Q: The target is a regulatory protein from Pseudomonadota, possibly a single domain of it.

Target sequence: MRKLRRDFLVATADIDWIQASGNYVNLHVRGHDYPLRSTMAAIEARLDPAGFVRIHRSYLVNLGQVQAIEPIDSGDARVHLRDATVLPCSRSHLAGFRAHAGQGAVTPKTDPLMA

Starting minibinder: MSKKEILKEFQKIFEEMDRLIREARAAGREDIPKYHFFLLPEPENPSKEDLKENLEVFLAGLKENLKFAKNEEDRKILERGIRKIERLIKALEQ

Folding the sequences together gives this model.
Amino acid sequence: MRKLRRDFLVATADIDWIQASGNYVNLHVRGHDYPLRSTMAAIEARLDPAGFVRIHRSYLVNLGQVQAIEPIDSGDARVHLRDATVLPCSRSHLAGFRAHAGQGAVTPKTDPLMA
Amino acid sequence: MSKKEILKEFQKIFEEMDRLIREARAAGREDIPKYHFFLLPEPENPSKEDLKENLEVFLAGLKENLKFAKNEEDRKILERGIRKIERLIKALEQ
């Protein structure tokens, strides 16, 4: 039996991360996915840019959920979330992500080697 | 009002508020409402309690946005939306 869903509103502040999936985006909220027929561009335009950042062509992340940013040899990065989820950050999005992370209360999982 | 009528009225109010946010952002305005929602496909036949709870969450969001609105037309739209949602909540409380 599917879990009964009682909510039909999702506050953007409750979203942990968002993933593109074909003609849908999935809003990830506390371990649950909520599909919406939309595009990443349309979703991104409706979000507060101070609270959400595009880290990959397929991912948006809530900055308040980011625990650490782990650079890798390719120039890409792994974004570690508080719930242990790991999301890819492409190198083309990394500079923008670092700028947003500097504005929030994000504590990067980094040391001088990763600066 | 029936639950079905309340839900239809809520959807109209939601669309009006969502349009306000989308238009403000498209215009590059910095006083864009900060608290925003996505509307999921509605569940079949929500209970009055569930419907009321969702309306209350939405109402709180409108009131937060009103605190930061600088544009007089936006304030009027938000105030009208708040009154409409409050009316729907009262209708559920009978």

A: All the structures and binding outcomes here are computed predictions, not experimental measurements.

Q: The first mutant changes binder Arg25 to Val and Phe37 to Leu. Arg25, in helix 1, hydrogen-bonds to the backbone of target Ala45 and Leu47, while Phe37, on the binder's strand, rests on target Leu9, Val10 and Ala11. Is binding gained or reduced?

A: Greatly reduced, by prediction, so the starting design remains the parent sequence. No reliable bound structure emerges. Valine cannot make arginine's side-chain hydrogen bonds and leucine is smaller than phenylalanine, so either could be responsible.

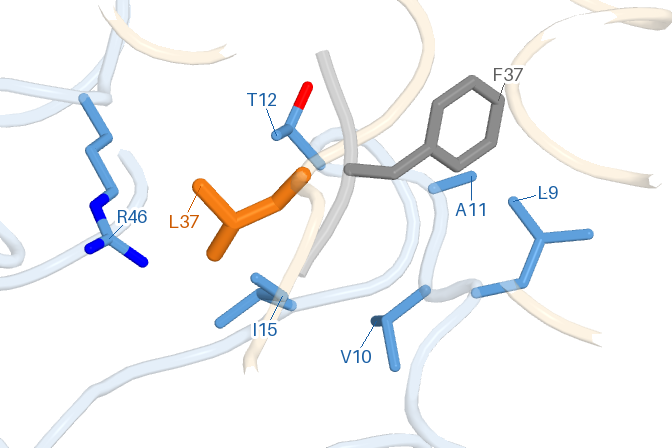
Binder Phe37 to Leu, with the old side chain gray, the new one orange, and target residues including Leu9, Val10 and Ala11 blue. Dashes in these pictures mark polar contacts in a single prediction; some don't hold up in repeat predictions, and the text doesn't count them.

Q: Binder Arg22, in helix 1, lies against target Arg46, and loop residue Lys34 grazes target Asp48. Would a mutant with Arg22 to Met and Lys34 to Asn bind more weakly than the parent sequence, or more strongly?

A: Probably neither; predicted binding is roughly equal, and neither mutation is kept. Met22 still meets target Arg46 and Asn34 rests against Asp48, so similar surface seems to be covered.

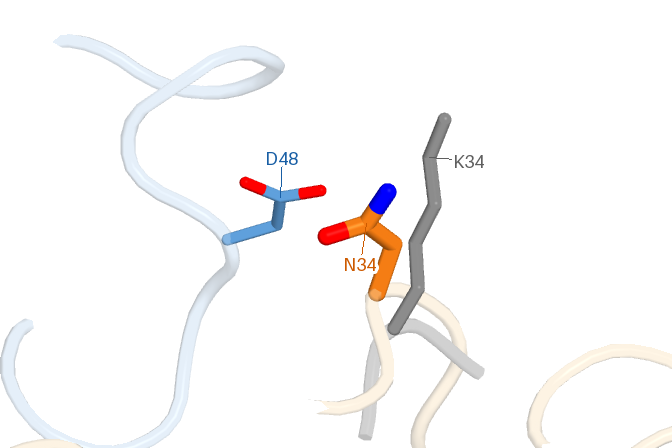
Binder Lys34 to Asn beside target Asp48.

Q: Binder Phe38, on the strand, sits among target Thr12, Ile15, Leu27, Leu36, Ile43, Arg46 and Leu47. Will the target be bound less tightly after Phe38 to Met?

A: No, about equally tightly as modelled, and Phe38 stays. Methionine keeps the backbone hydrogen bond to target Val10 and misses Ile15 and Leu36, although binder Pro41 picks up the latter. A flexible nonpolar chain apparently suits this largely hydrophobic pocket too.

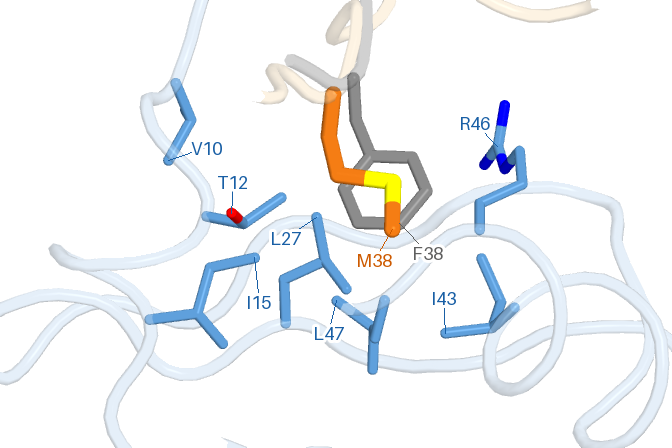
Binder Phe38 to Met among target Val10, Leu27, Ile43 and Leu47.

Q: Is binding gained or reduced with binder Phe37 to Leu alone, replacing the ring that covers target Leu9, Val10 and Ala11?

A: Sharply reduced in the prediction, so the parent sequence stands. Again the binder cannot be placed with confidence, even with its Arg25 intact. Branched leucine probably cannot reproduce the broad, flat contact with the target's strand.

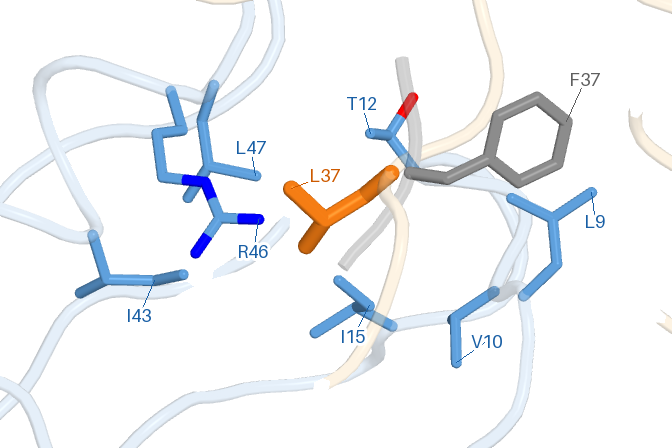
Binder Phe37 to Leu near target Leu9, Val10 and Thr12.

Q: Take binder Gln11 to Arg and Ile13 to Val in helix 1, with Val57 to Ile in helix 2. None of the old residues consistently touches the target. Would this mutant bind more weakly or more strongly?

A: More strongly, the prediction suggests, and it becomes the parent sequence. The new residues make no lasting target contact either. Binder Arg22 now lies near the like charge of target Arg46, and binder Phe58 leaves target Leu9. These contacts don't explain the gain.

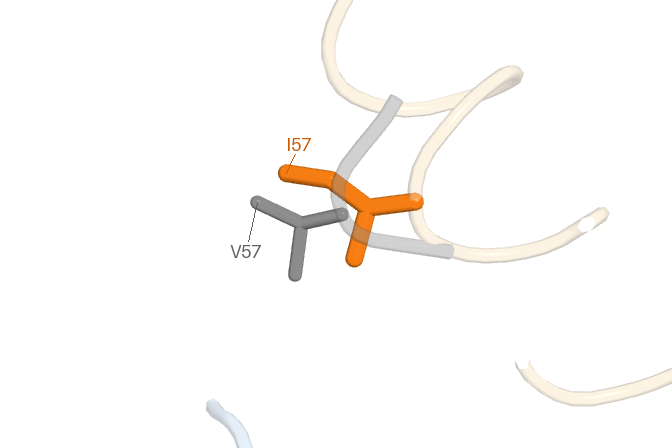
Binder Val57 to Ile, with no target residue close enough to draw.

Q: Binder Phe14, in helix 1, contacts target Leu9, and loop residue Glu42 contacts target Phe8. Will the target be bound less tightly after Phe14 to Lys and Glu42 to Asp?

A: Yes, far less tightly by prediction, and both are discarded. The modelled complex is too uncertain to read. Putting a charge against a hydrophobic leucine is a plausible cause, though the shorter aspartate may contribute.

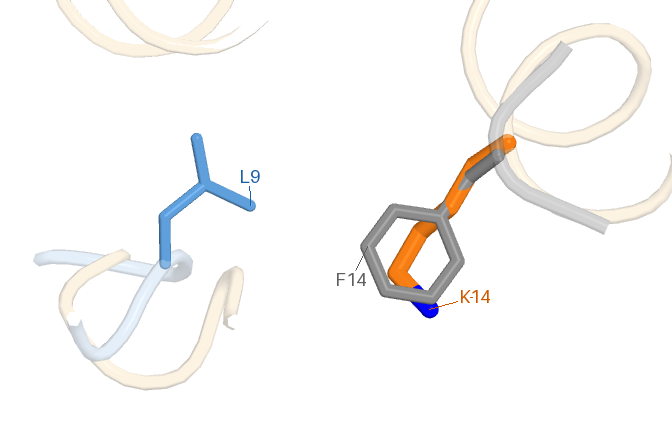
Binder Phe14 to Lys by target Leu9, with the mutant laid onto the parent sequence's pose.

Q: In binder helix 1, Phe10 touches target Phe8 and Leu9, and Ile21 brushes target Arg46. Is binding gained or reduced with Phe10 to Tyr and Ile21 to Arg, plus Phe38 to Leu in the pocket?

A: Predicted binding is much reduced, so none is kept. The binder shifts: Tyr10 loses target Leu9, Leu38 loses target Ile15, Leu36 and Leu47, and Arg21 meets target Arg46 while binder Arg22 leaves it. Charge repulsion and poorer packing could both matter.

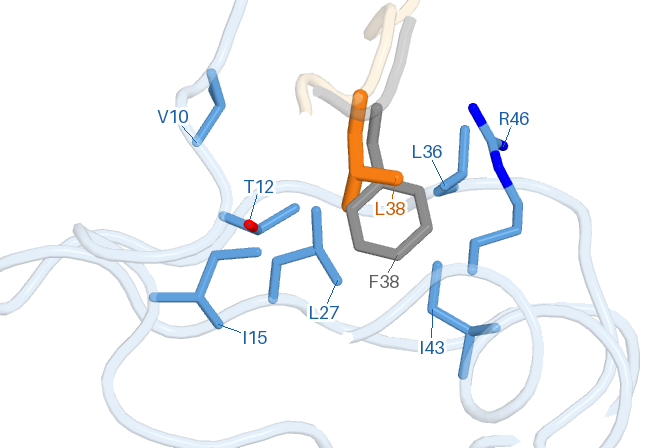
Binder Phe38 to Leu among target Ile15, Leu27, Leu36 and Ile43.

Q: Binder Pro33, in the loop before the strand, has no consistent target contact. Would the Pro33 to Ile mutant bind more weakly or more strongly?

A: More strongly, as computed, and it is the new parent sequence. Ile33 reaches target Asp48. The added packing probably helps, and removing proline's backbone constraint may let the loop settle.

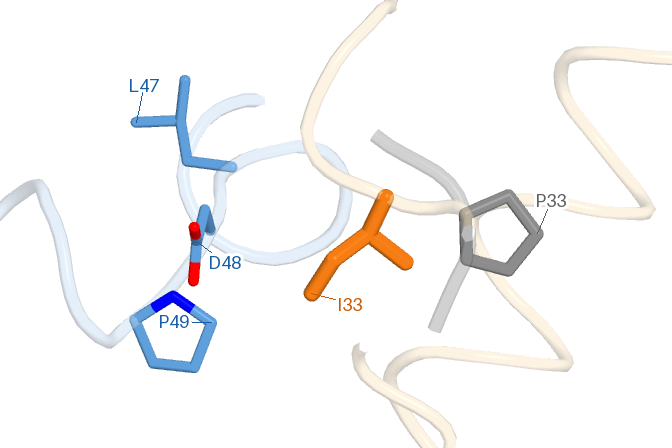
Binder Pro33 to Ile near target Leu47, Asp48 and Pro49, with the old binder laid onto the new pose.

Q: Binder Asn54, in helix 2, leans on target Phe8 and hydrogen-bonds to its backbone. Will the target be bound less tightly after Asn54 to Ala?

A: No, expected binding is about the same, and Asn54 stays. Alanine gives up the hydrogen bond but touches target Phe8 and Leu9, so nonpolar contact may make up the difference.

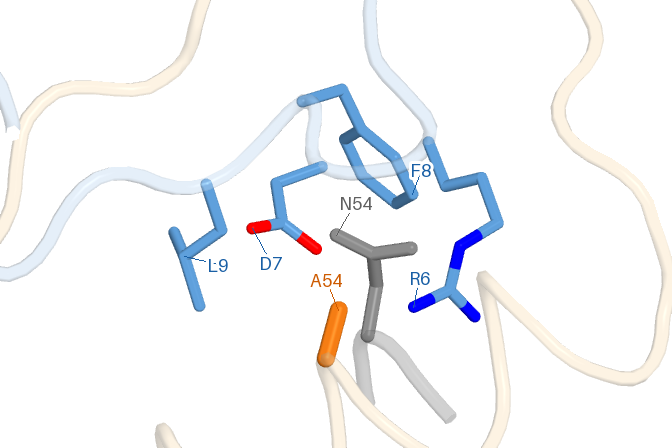
Binder Asn54 to Ala beside target Arg6, Asp7, Phe8 and Leu9.

Q: Binder Arg25 now hydrogen-bonds to the backbone of target Glu44 and Leu47 and touches Ala45 and Pro49. Is binding gained or reduced with Arg25 to Phe?

A: Heavily reduced in the model, so arginine stays. The ring lies along target Arg46 through Pro49 but cannot donate hydrogen bonds. Exposed carbonyls at the end of the target's helix probably favor a positively charged donor over more packing.

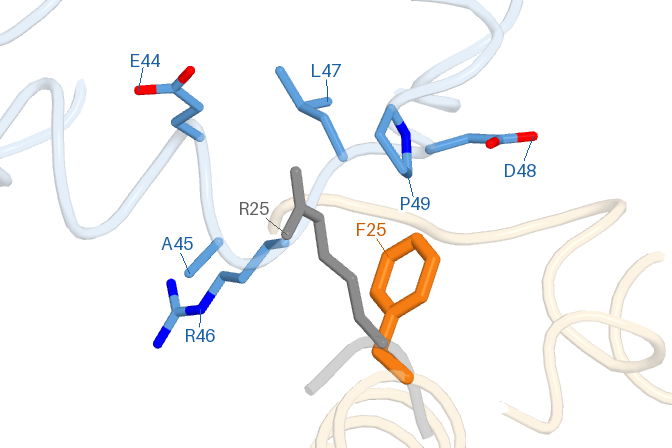
Binder Arg25 to Phe alongside target Glu44 through Pro49.

Q: Binder Ile33 rests on target Asp48. Would the Ile33 to Asn mutant bind more weakly than the parent sequence, or more strongly?

A: Far more weakly, by prediction, and Ile33 is retained. There is no dependable bound arrangement to inspect, but this loop position may need nonpolar bulk, even beside a charged target residue.

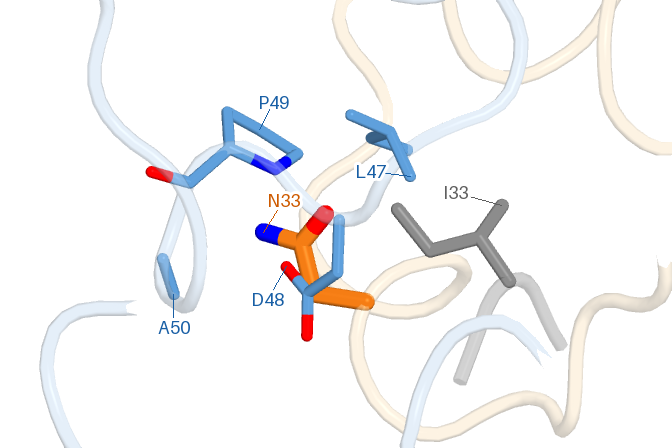
Binder Ile33 to Asn near target Asp48 and Pro49, with the mutant laid onto the parent sequence's pose.

Q: Binder Lys34 now forms a salt bridge with target Asp48. Will the target be bound less tightly after Lys34 to Asn?

A: Yes, much less tightly as modelled, so lysine stays. Asn34 has no stable target contact, and binder Arg22 loses its packing against target Arg46. This mutation was tolerated earlier alongside Arg22 to Met, perhaps because there was then no salt bridge to lose.

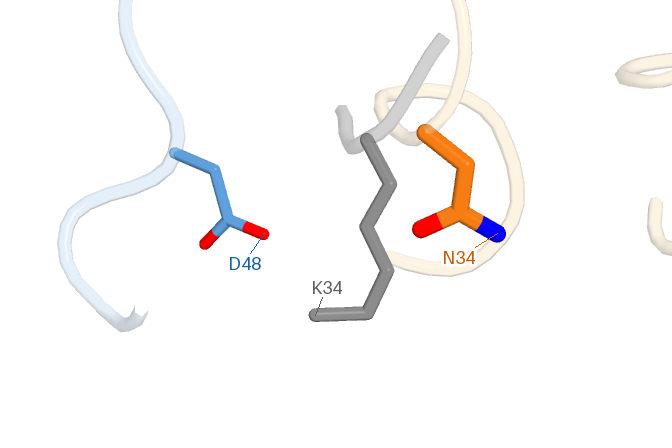
Binder Lys34 to Asn near target Asp48.

Q: Binder Leu40, just past the strand, pairs its backbone with target Phe8 and touches target Phe8, Val10 and Tyr34. Phe37 still covers target Leu9 through Ala11. Is binding gained or reduced with Phe37 to Val and Leu40 to Ser?

A: Greatly reduced, the prediction says, and both are dropped. The binder finds no convincing placement. Both mutations remove hydrophobic surface that probably supports the strand pairing, and their effects can't be separated.

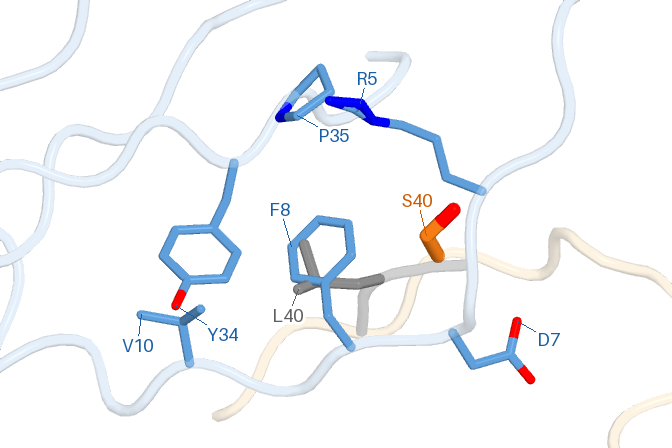
Binder Leu40 to Ser near target Phe8, Val10 and Tyr34.

Q: Binder loop residue Glu30 sits near the like charge of target Asp48, while Gly81, in helix 3, has no regular target contact. Would Glu30 to Thr with Gly81 to Asn make binding weaker or stronger?

A: Stronger, as predicted, and both enter the parent sequence. Thr30 touches target Pro49, while Asn81 stays off the interface. Relief of charge repulsion is a likely reason, although neither mutation is tested alone.

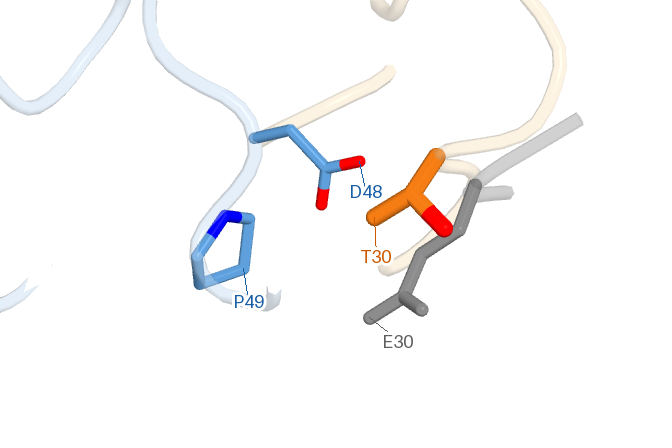
Binder Glu30 to Thr beside target Asp48 and Pro49.

Q: Binder Lys34 bridges to target Asp48, Phe37 covers target Leu9 through Ala11, and Leu40 touches target Arg5, Phe8, Val10 and Tyr34. Will the target be bound less tightly after Lys34 to Arg, Phe37 to Tyr and Leu40 to Ile?

A: Yes, less tightly in the prediction, so the parent sequence stands. Arg34 only skims target Thr12 and Asp48, Tyr37 keeps the ring's contacts, and Ile40 trades target Arg5 for Leu36. The lost salt bridge may be the cost, but the other mutations could share it.

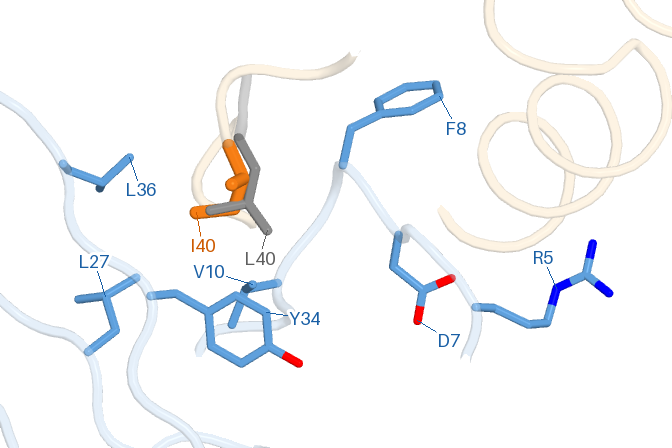
Binder Leu40 to Ile among target Phe8, Val10, Tyr34 and Leu36.

Q: Binder Arg22 lies against target Arg46, bringing positive charges together. Is binding gained or reduced with Arg22 to Tyr?

A: Gained, by prediction, and Tyr22 is carried forward. It contacts target Ala45 and Arg46, plausibly adding surface while removing repulsion. Charge may not be the whole story, since the earlier mutant containing Met22 showed no gain.

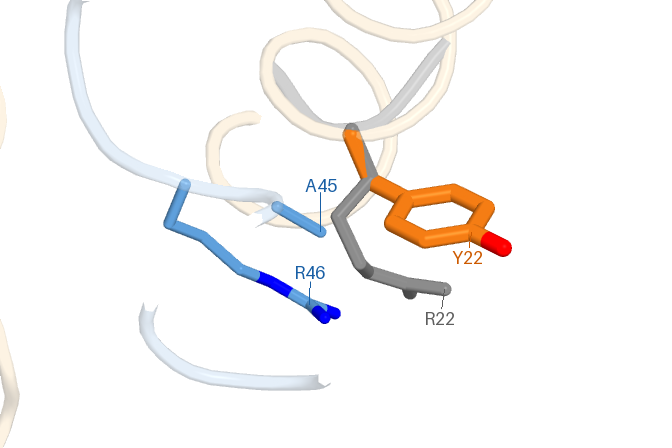
Binder Arg22 to Tyr beside target Ala45 and Arg46.

Q: With binder Tyr22 on target Ala45 and Arg46, and Phe38 in the pocket, would a mutant with Tyr22 to Leu and Phe38 to Leu bind more weakly or more strongly?

A: Probably neither; computed binding is roughly equal, and the parent sequence is kept. Leu22 preserves the tyrosine's contacts. Leu38 loses target Ile15 and Leu47, but binder Ile33 gains target Arg46 and Leu47, perhaps compensating. Leu38 therefore need not explain the earlier large drop with Tyr10 and Arg21.

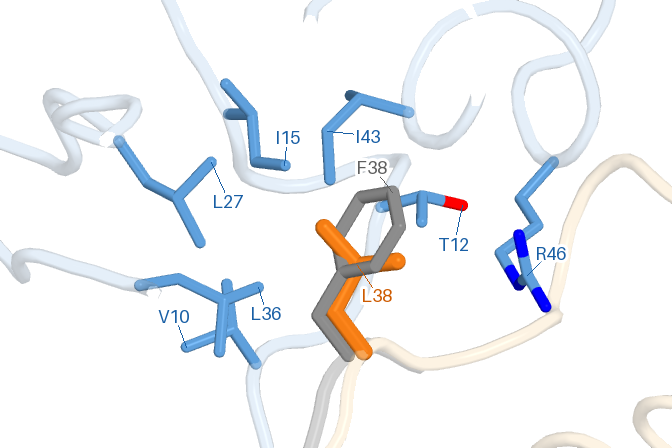
Binder Phe38 to Leu near target Val10, Leu27, Leu36 and Ile43.

Q: Which design is best overall?

A: The current parent sequence, predicted to bind far better than the start, with a confidently modelled interface. It carries Gln11 to Arg, Ile13 to Val, Arg22 to Tyr, Glu30 to Thr, Pro33 to Ile, Val57 to Ile and Gly81 to Asn.

Final sequence: MSKKEILKEFRKVFEEMDRLIYEARAAGRTDIIKYHFFLLPEPENPSKEDLKENLEIFLAGLKENLKFAKNEEDRKILERNIRKIERLIKALEQ

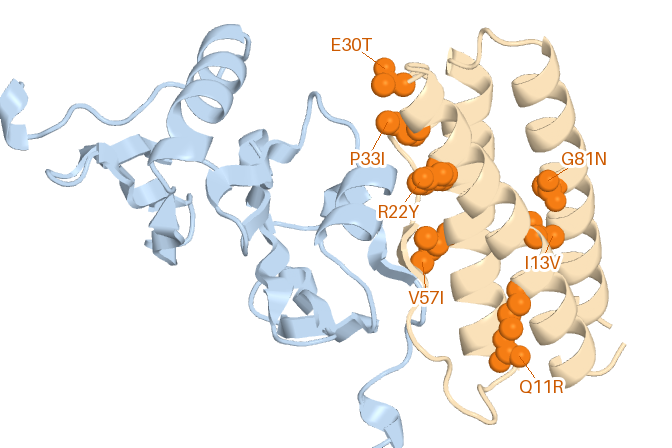
The final complex, with the target pale blue, the binder pale orange and side chains that differ from the start as orange spheres.

Q: What does this target want from a binder?

A: The predictions favor backbone pairing of binder His36, Phe38 and Leu40 with target Thr12, Val10 and Phe8, surrounded by hydrophobic side chains. Binder position 37 appears to need an aromatic ring, whereas 38 accepts methionine and, in one combination, leucine. Binder Phe10, Phe14 and Leu40 cover the patch at target Phe8 and Leu9. Making them more polar looks risky, though the evidence comes only from combined mutations.

Around target Ala45 through Pro49, the predictions favor a binder with hydrogen-bonding Arg25, nonpolar Ile33, and uncharged residues such as Tyr22 and Thr30, while Asp18 pairs with target Arg46. Binder Lys34 also seems worth keeping, although its salt bridge is not evident in the final model. They argue against placing like charges near target Arg46 or Asp48, shrinking binder Phe37, or trading the hydrogen bonds of binder Arg25 for bulk.